The target is a STAS/SEC14 domain-containing protein from Cytophagales.

Target sequence: MKSSENLFFENKNYHLYHLSDLNILVIEAKGLIQLEPAKEAWLKALDKAVEFNITKWIVDGTSIEIINPKANEWIVNEFFPLTVQKMTMKEKRLTANILPPRFYAEMNAKEVINKKLEHDASANKNEIQRDIRYFQNFDEAYDWIANYPDTDDQ

Starting minibinder: SKEEEVQDLLDTIAWNHHLEFKRATFEIAYKFAYRILKTFRKDYDLDEDEIEKYAKMNANKIIKEQ

Computed backbone of the complex, before any changes:
């Protein structure tokens, strides 16, 4: 699935893959997420999504250690609105998020997921059709997004 | 500077702690900060004494702000 042949961008914090068979974008993040590597990677991901009309995104955070709040702020306040402006496709946008394993092993996993869902809902002010879900691993995220009912005949 | 970069890391640790935990004991906050500081020690040129000092400082700050 993820392979060197599908990799189209990498830097200190990110590997980006385009799984062309099902037109899925995979954003794999690792380590201490910093602002400038995040800007670089997320903008490259958006460029690819616009070029290939990619509405199925997997954000694999399995290897994230911590996130600089400046990077998080930029993603929420600048990047997300930019995706609304640049992606004009009518198809429902699907996002499968994978959190680091420690979130699921600790008592707070449900609360962290709820905070992220509330944040995502407030950011979706333009009522774009979206389905955003959280998974424990890549296989579960892939199974959901690959077999999504509105796209299973394609 | 090293001092400014370390302070940014400590602020980042505190912010991520709030994201991952609803409430913390000193032990949980210390272990979290220690793990991150140790993981990135080479990037910030930290020795073990600095890691322990900063982990204690950060955990105390997290508990006080809670």
């Amino acid at each position: 699935m993820k392979s060197s042949e599908n990799l189209f961008f990498e830097n200190k914090n990110y590997h980006l893959y385009h799984l062309s068979d099902l037109n899925i974008l995979v954003i794999e993040a690792k380590g201490l997420i910093q602002l400038e590597p995040a800007k670089e990677a997320w903008l490259k991901a958006l460029d690819k999504a616009v070029e290939f009309n990619i509405t199925k995104w997997i954000v694999d955070g399995t290897s994230i250690e911590i996130i600089n709040p400046k990077a998080n702020e930029w993603i929420v306040n600048e990047f997300f609105p930019l995706t609304v402006q640049k992606m004009t496709m009518k198809e429902k946008r699907l996002t499968a998020n994978i959190l680091p394993p420690r979130f699921y092993a600790e008592m707070n996993a449900k609360e962290v997921i709820n905070k992220k869902l509330e944040h995502d809902a407030s950011a979706n002010k333009n009522e774009i059709q979206r389905d955003i879900r959280y998974f424990q691993n890549f296989d579960e995220a892939y199974d959901w997004i690959a077999n999504y009912p509105d796209t299973d005949d394609q | 500077s090293k001092e400014e970069e370390v302070q940014d890391l400590l602020d980042t640790i505190a912010w991520n702690h709030h994201l991952e935990f609803k409430r913390a004991t000193f032990e949980i906050a210390y272990k979290f900060a220690y793990r991150i500081l140790k993981t990135f020690r080479k990037d910030y040129d930290l020795d073990e004494d600095e890691i322990e000092k900063y982990a204690k400082m950060n955990a105390n700050k997290i508990i006080k702000e809670q």

All structures and binding effects here are computed predictions, and experiments might show something different.

## Mutant 1

The binder takes p.Asp8Glu and p.Phe21Ile. Asp8, in its first helix, hydrogen-bonds to target Asn68 and forms a salt bridge with target Lys70; Phe21, in the following loop, rests against target Glu106.

The calculation strongly disfavors the pair, and the starting design remains the incumbent. The mutant cannot be placed reliably, so neither substitution can be singled out.

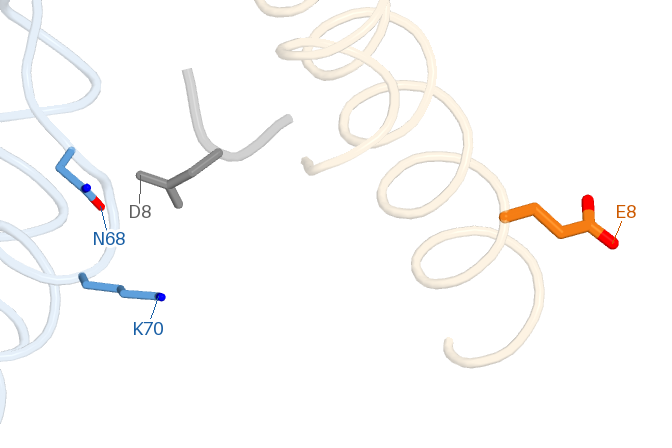
Binder p.Asp8Glu overlaid on the incumbent's pose near target Asn68 and Lys70, with the old side chain gray, the new one orange and target residues blue. In every panel, a dashed line is a polar contact in that particular model; some don't hold up in repeat predictions, and the text doesn't count them.

## Mutant 2

This mutant combines p.Ile13Leu, p.Asn16Tyr and p.Phe40Tyr. Binder Ile13 grazes target Ile66, while Asn16 lies against target Ile66 and Ile67 and hydrogen-bonds to the latter's backbone. Phe40, in the second helix, covers target Gly31, Leu32 and Glu65.

It is a far poorer predicted binder, with no dependable placement. Tyrosine may be too large to reproduce the asparagine's backbone bond.

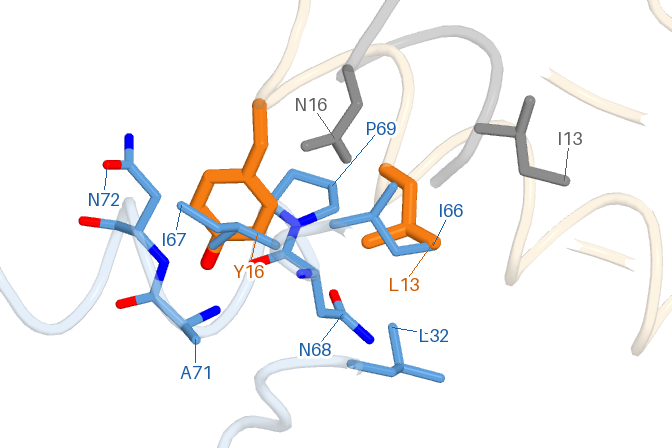
Binder p.Asn16Tyr and p.Ile13Leu overlaid on the incumbent's pose near target Ile66, Ile67 and Asn68.

## Mutant 3

Here the substitutions are p.Glu20Leu, p.Ile36Glu and p.Tyr44Phe. In the binder's first helix, Glu20 contacts target Arg102 and Phe103, salt-bridging the arginine, and its backbone hydrogen-bonds to target Asn108. In the second, Ile36 touches target Glu65 and Ile66, and Tyr44 meets target Leu32.

Together they are predicted to be very harmful, leaving the pose uncertain. One suspect is the new carboxylate at 36, which target Glu65 could repel.

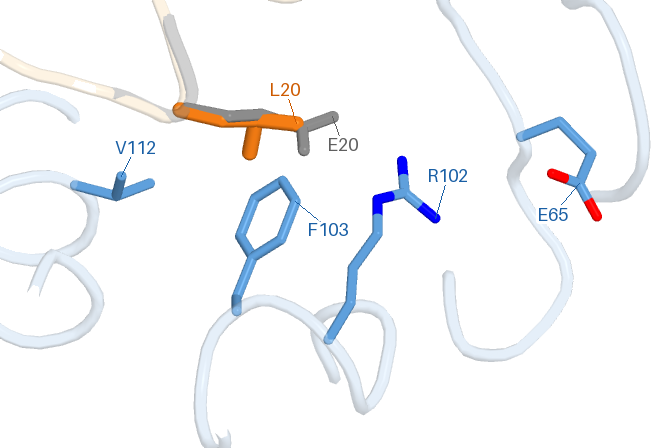
Binder p.Glu20Leu overlaid on the incumbent's pose near target Arg102 and Phe103.

## Mutant 4

Binder neighbors change in p.Arg35Asn and p.Ile36Met. Arg35 pairs with target Glu65 but also approaches the like-charged target Arg102; Ile36 sits against target Glu65 and Ile66.

This is expected to hurt badly, and no trustworthy complex emerges. Losing the salt bridge may outweigh any relief from repulsion, though the flexible methionine could also contribute.

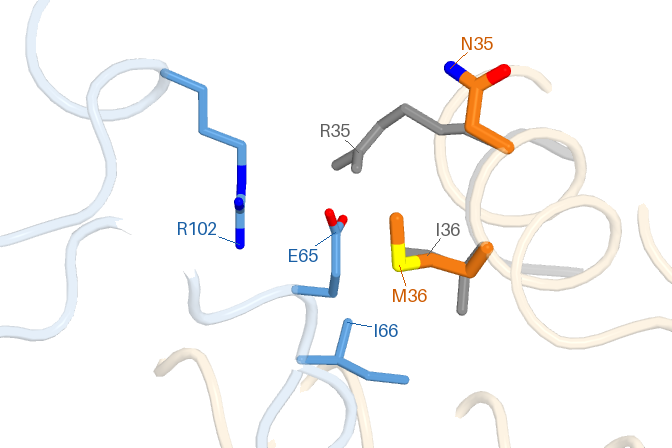
Binder p.Arg35Asn and p.Ile36Met overlaid on the incumbent's pose near target Glu65, Ile66 and Arg102.

## Mutant 5

Now p.Asp8Glu accompanies p.Phe21Tyr, altering the binder's polar link to target Asn68 and Lys70 and its ring against target Glu106.

The combination is predicted to be severely deleterious, again without a reliable pose. Glu8 is shared with mutant 1, but both mutants also replace Phe21, so the cause stays open.

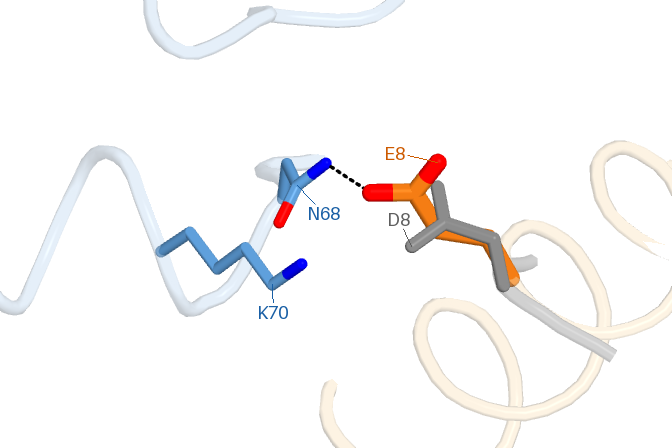
Binder p.Asp8Glu with target Asn68 and Lys70.

## Mutant 6

The substitutions are p.Lys22Pro and p.Thr39Lys. Binder Lys22, in the loop, only brushes target Glu111, and Thr39, in the second helix, has no consistent partner.

The calculation favors this mutant, which becomes the incumbent. The pose shifts: Lys39 lies along target Glu65 and forms a salt bridge with it, and binder Leu9 gains contact with target Leu32. The added charge pairing is a plausible explanation, although Pro22, without any persistent target contact, might help by stiffening the loop.

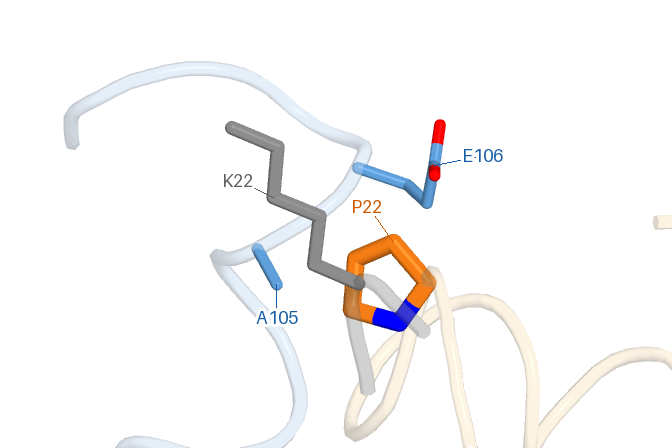
Binder p.Lys22Pro near target Ala105 and Glu106, with the old binder overlaid on the new pose.

## Mutant 7

Side chains shrink with p.Thr12Ser and p.Phe40Val. Binder Thr12 nestles against target Ile66, Asn68 and Pro69, and Phe40 spans target Gly31, Leu32 and Glu65.

The result is a poorer predicted binder. Ser12 only skims its former partners, and Val40 retains just target Leu32. Both sites probably need the missing carbon atoms to fill the interface.

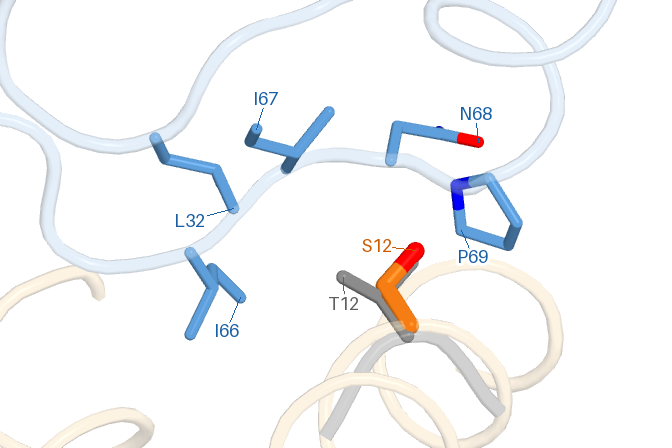
Binder p.Thr12Ser with target Ile66, Asn68 and Pro69.

## Mutant 8

This time p.Glu20Leu comes with p.Ile36Gln. In the incumbent, binder Glu20 touches and salt-bridges target Arg102, and Ile36 contacts target Ile66.

The pair is predicted to be beneficial and is carried forward. Leu20 settles against target Phe103, Gln36 keeps target Ile66, and binder Phe40 now reaches that isoleucine too. Binder Leu9 loses target Leu32, and Arg35 loses its bridge to target Glu65. Burying leucine against an aromatic ring may be worth more than an exposed ion pair. Leu20 also appeared in mutant 3, so its companions or the earlier background probably mattered there.

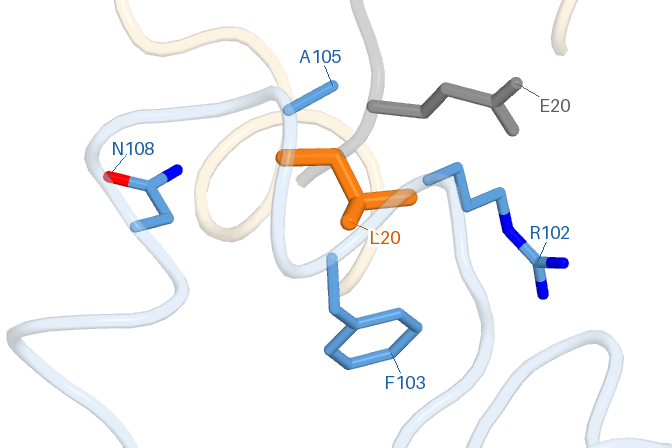
Binder p.Glu20Leu with target Arg102 and Phe103.

## Mutant 9

With p.Asn16Asp and p.Lys39Arg, the binder alters its hydrogen bond to the target Ile67 backbone and its salt bridge to target Glu65.

Both look conservative, yet the calculation heavily disfavors them together, and the pose becomes uncertain. Arginine keeps the charge, whereas aspartate cannot donate a hydrogen bond as an amide can, which makes position 16 the likelier cause.

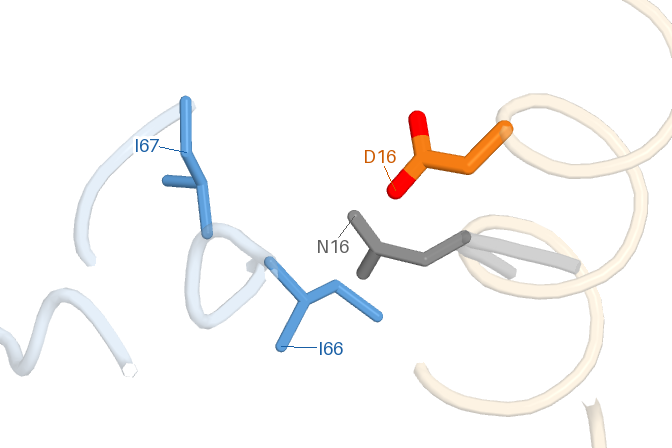
Binder p.Asn16Asp with target Ile66 and Ile67.

## Mutant 10

The first helix takes p.Leu9Ala and p.His18Phe. Binder Leu9 lightly touches target Leu32 and Ile66, and His18 grazes target Asn108.

These are expected to hurt greatly, and the binder finds no convincing placement. Such marginal contacts do not explain so large an effect.

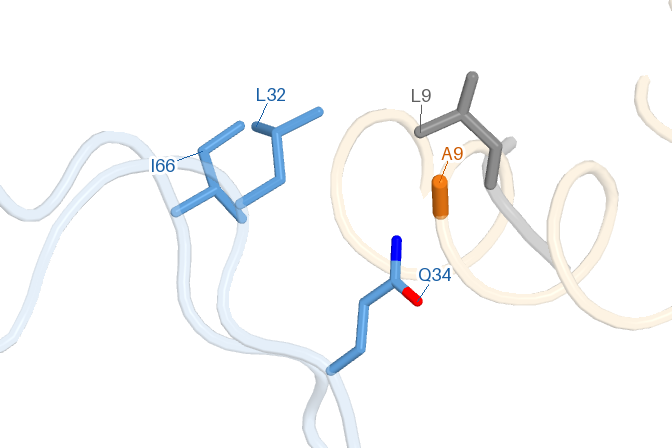
Binder p.Leu9Ala with target Leu32, Gln34 and Ile66.

## Mutant 11

This mutant carries p.Asp8Ala, p.Leu9Tyr and p.Asn16Gln. Binder Asp8 engages target Asn68 and Lys70, Leu9 skims target Leu32 and Ile66, and Asn16 bonds to the target Ile67 backbone.

It is a much poorer predicted binder, with an unresolved pose. Alanine cannot make the aspartate's polar bonds, and glutamine may carry its amide too far, though the bulky tyrosine could also interfere.

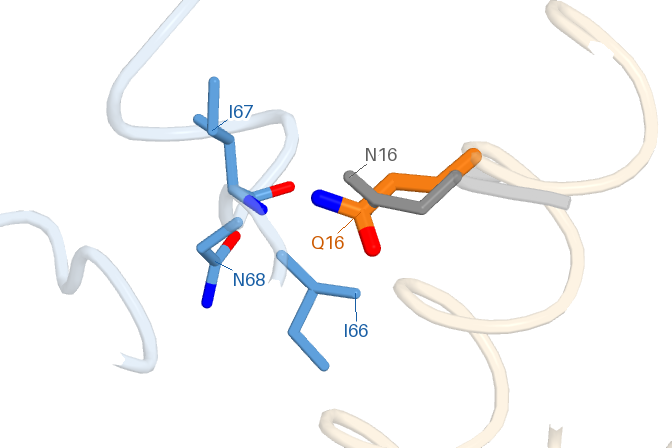
Binder p.Asn16Gln overlaid on the incumbent's pose near target Ile66, Ile67 and Asn68.

## Mutant 12

Here p.Asp8Glu joins p.Phe21Lys and p.Phe40Gln. Binder Asp8 holds target Asn68 and Lys70, Phe21 now just brushes target Glu106, and Phe40 covers target Leu32, Glu65 and Ile66.

The set is predicted to be harmful. Glu8 preserves the aspartate's bonds and Lys21 stays marginal, but Gln40 keeps only target Leu32, with which binder Tyr44 loses contact. Thinner packing around position 40 is the likeliest reason.

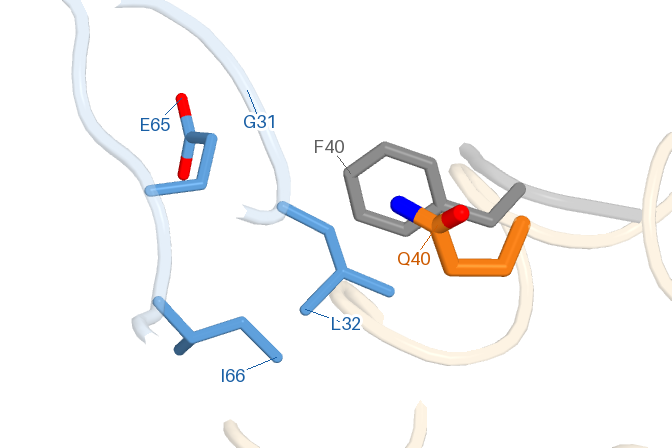
Binder p.Phe40Gln with target Gly31, Leu32, Glu65 and Ile66.

## Mutant 13

The substitutions p.Leu19Gln and p.Leu20Glu replace binder leucines that lie against target Asn108 and Phe103, respectively.

The calculation disfavors them. Gln19 has no lasting partner, Glu20 trades target Phe103 for its old salt bridge with target Arg102, and binder Arg35 comes close to that like charge. This fits a preference for leucine at 20, although the change at 19 confounds the comparison.

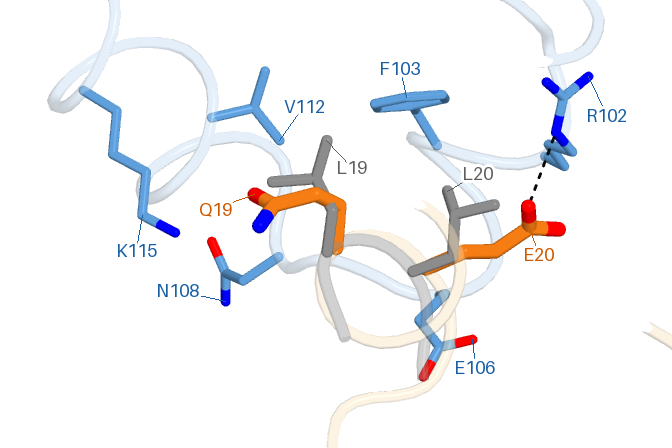
Binder p.Leu19Gln and p.Leu20Glu with target Arg102, Phe103 and Asn108.

## Mutant 14

Aromatic residues change in p.Phe21Glu, p.Phe40Tyr and p.Tyr44Phe. Binder Phe21 grazes target Glu106, and Phe40 covers target Leu32, Glu65 and Ile66. Tyr44 touches target Leu32 and hydrogen-bonds to target Gln34.

The predicted effect is strongly deleterious. Tyr40 contacts target Leu32 and bonds to its backbone, but leaves target Glu65 and Ile66. Phe44 keeps the leucine but loses the hydrogen bond, and Glu21 makes no stable contact, perhaps repelled by target Glu106. The new bond apparently cannot offset these losses.

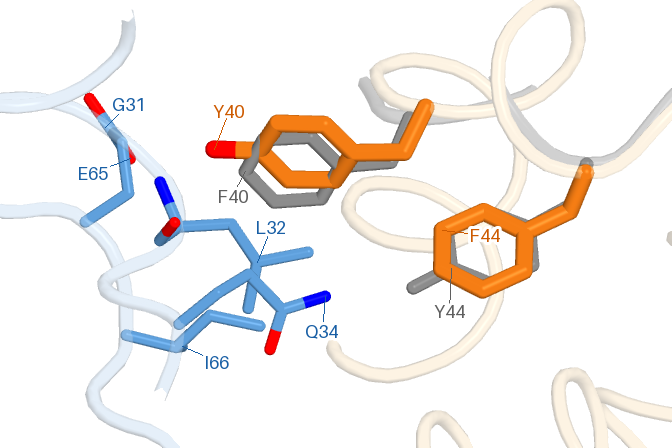
Binder p.Phe40Tyr and p.Tyr44Phe with target Leu32, Gln34, Glu65 and Ile66.

## Mutant 15

This mutant brings p.Ala14Lys, p.Ile28Glu and p.Gln36Asn. Binder Ala14 and Ile28, in the first and second helices, have no regular target partner; Gln36 touches target Ile66.

It is a better predicted binder and becomes the incumbent. Lys14 and Glu28 still make no sustained target contact, and Asn36 keeps target Ile66. Binder Arg35 regains its bridge to target Glu65, while also nearing target Arg102. The shorter amide may give the arginine room, but the new charges could also act indirectly.

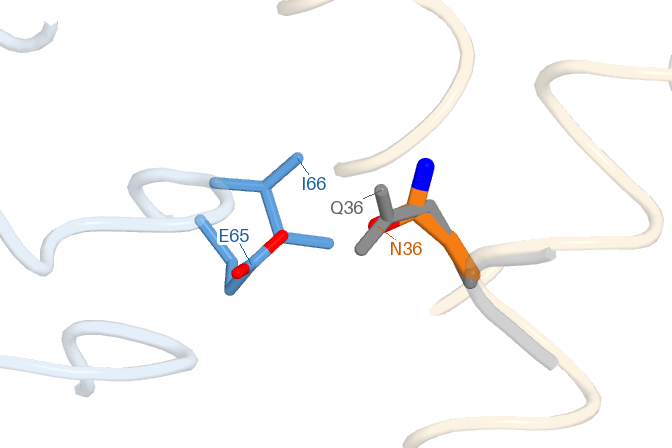
Binder p.Gln36Asn with target Glu65 and Ile66.

## Mutant 16

The binder takes p.Trp15Phe, p.Leu20Glu and p.Pro22Lys. Trp15 lies against target Pro69 and Asn72, Leu20 meets target Phe103, and Pro22 has no consistent partner.

They are expected to hurt severely, and the pose is no longer credible. A smaller ring may cover target Pro69 less well, but undoing the earlier substitutions at 20 and 22 could matter as much.

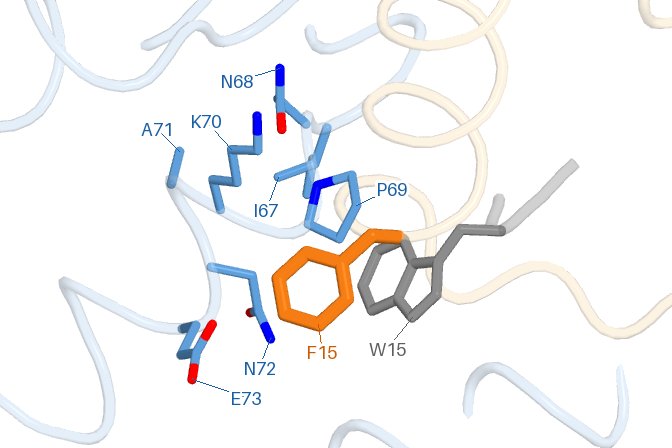
Binder p.Trp15Phe overlaid on the incumbent's pose near target Pro69 and Asn72.

## Mutant 17

In p.Leu20Phe and p.Phe40Thr, one side chain grows and another shrinks. Binder Leu20 contacts target Phe103, and Phe40 spans target Gly31, Leu32, Glu65 and Ile66.

The calculation strongly disfavors this mutant and cannot place it reliably. Threonine probably covers too little of that surface, and the larger ring at 20 may also fit poorly.

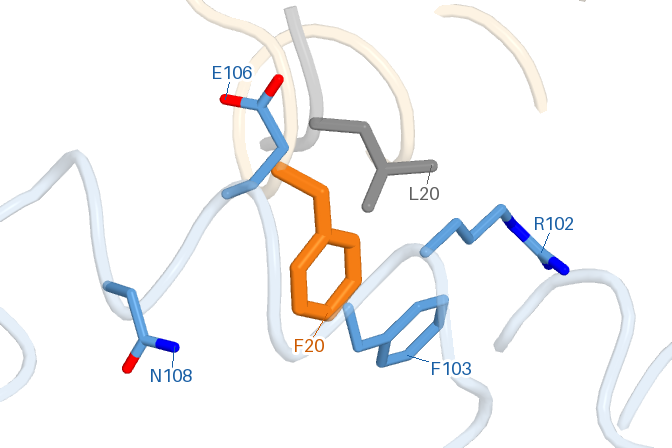
Binder p.Leu20Phe with target Arg102 and Phe103.

## What the target wants

The best design is mutant 15, a far better predicted binder than the start, with a confidently modelled interface. It carries p.Ala14Lys, p.Glu20Leu, p.Lys22Pro, p.Ile28Glu, p.Ile36Asn and p.Thr39Lys.

Final sequence: SKEEEVQDLLDTIKWNHHLLFPRATFEEAYKFAYRNLKKFRKDYDLDEDEIEKYAKMNANKIIKEQ

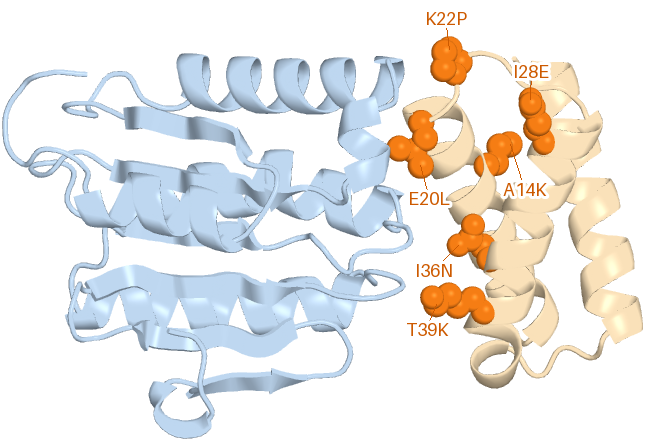
The final complex, with the target pale blue, the binder pale orange and side chains that differ from the start as orange spheres.

No substitution was tested alone, so preferences at individual positions are inferences. Along the binder's first helix, the predictions favor acidic Asp8 facing target Asn68 and Lys70, Thr12 and the broad Trp15 ring against target Pro69, and the short Asn16 amide bonded to the target Ile67 backbone. Aliphatic Leu20 suits target Phe103, and binder Phe21 rests on target Glu106.

In the second helix, they favor positive Arg35 and Lys39 around target Glu65, with a neutral amide at 36 against target Ile66. Binder Phe40 supplies a flat, nonpolar cover over target Gly31, Leu32, Glu65 and Ile66, while Tyr44 offers a ring to target Leu32 and a hydroxyl to target Gln34.

The predictions argue against putting an acid beside target Glu65, trimming binder Thr12 or Trp15, or removing the Tyr44 hydroxyl. Above all, they favor keeping binder Asn16 and Phe40: every mutant that replaces either, even with a close relative, is a poorer predicted binder.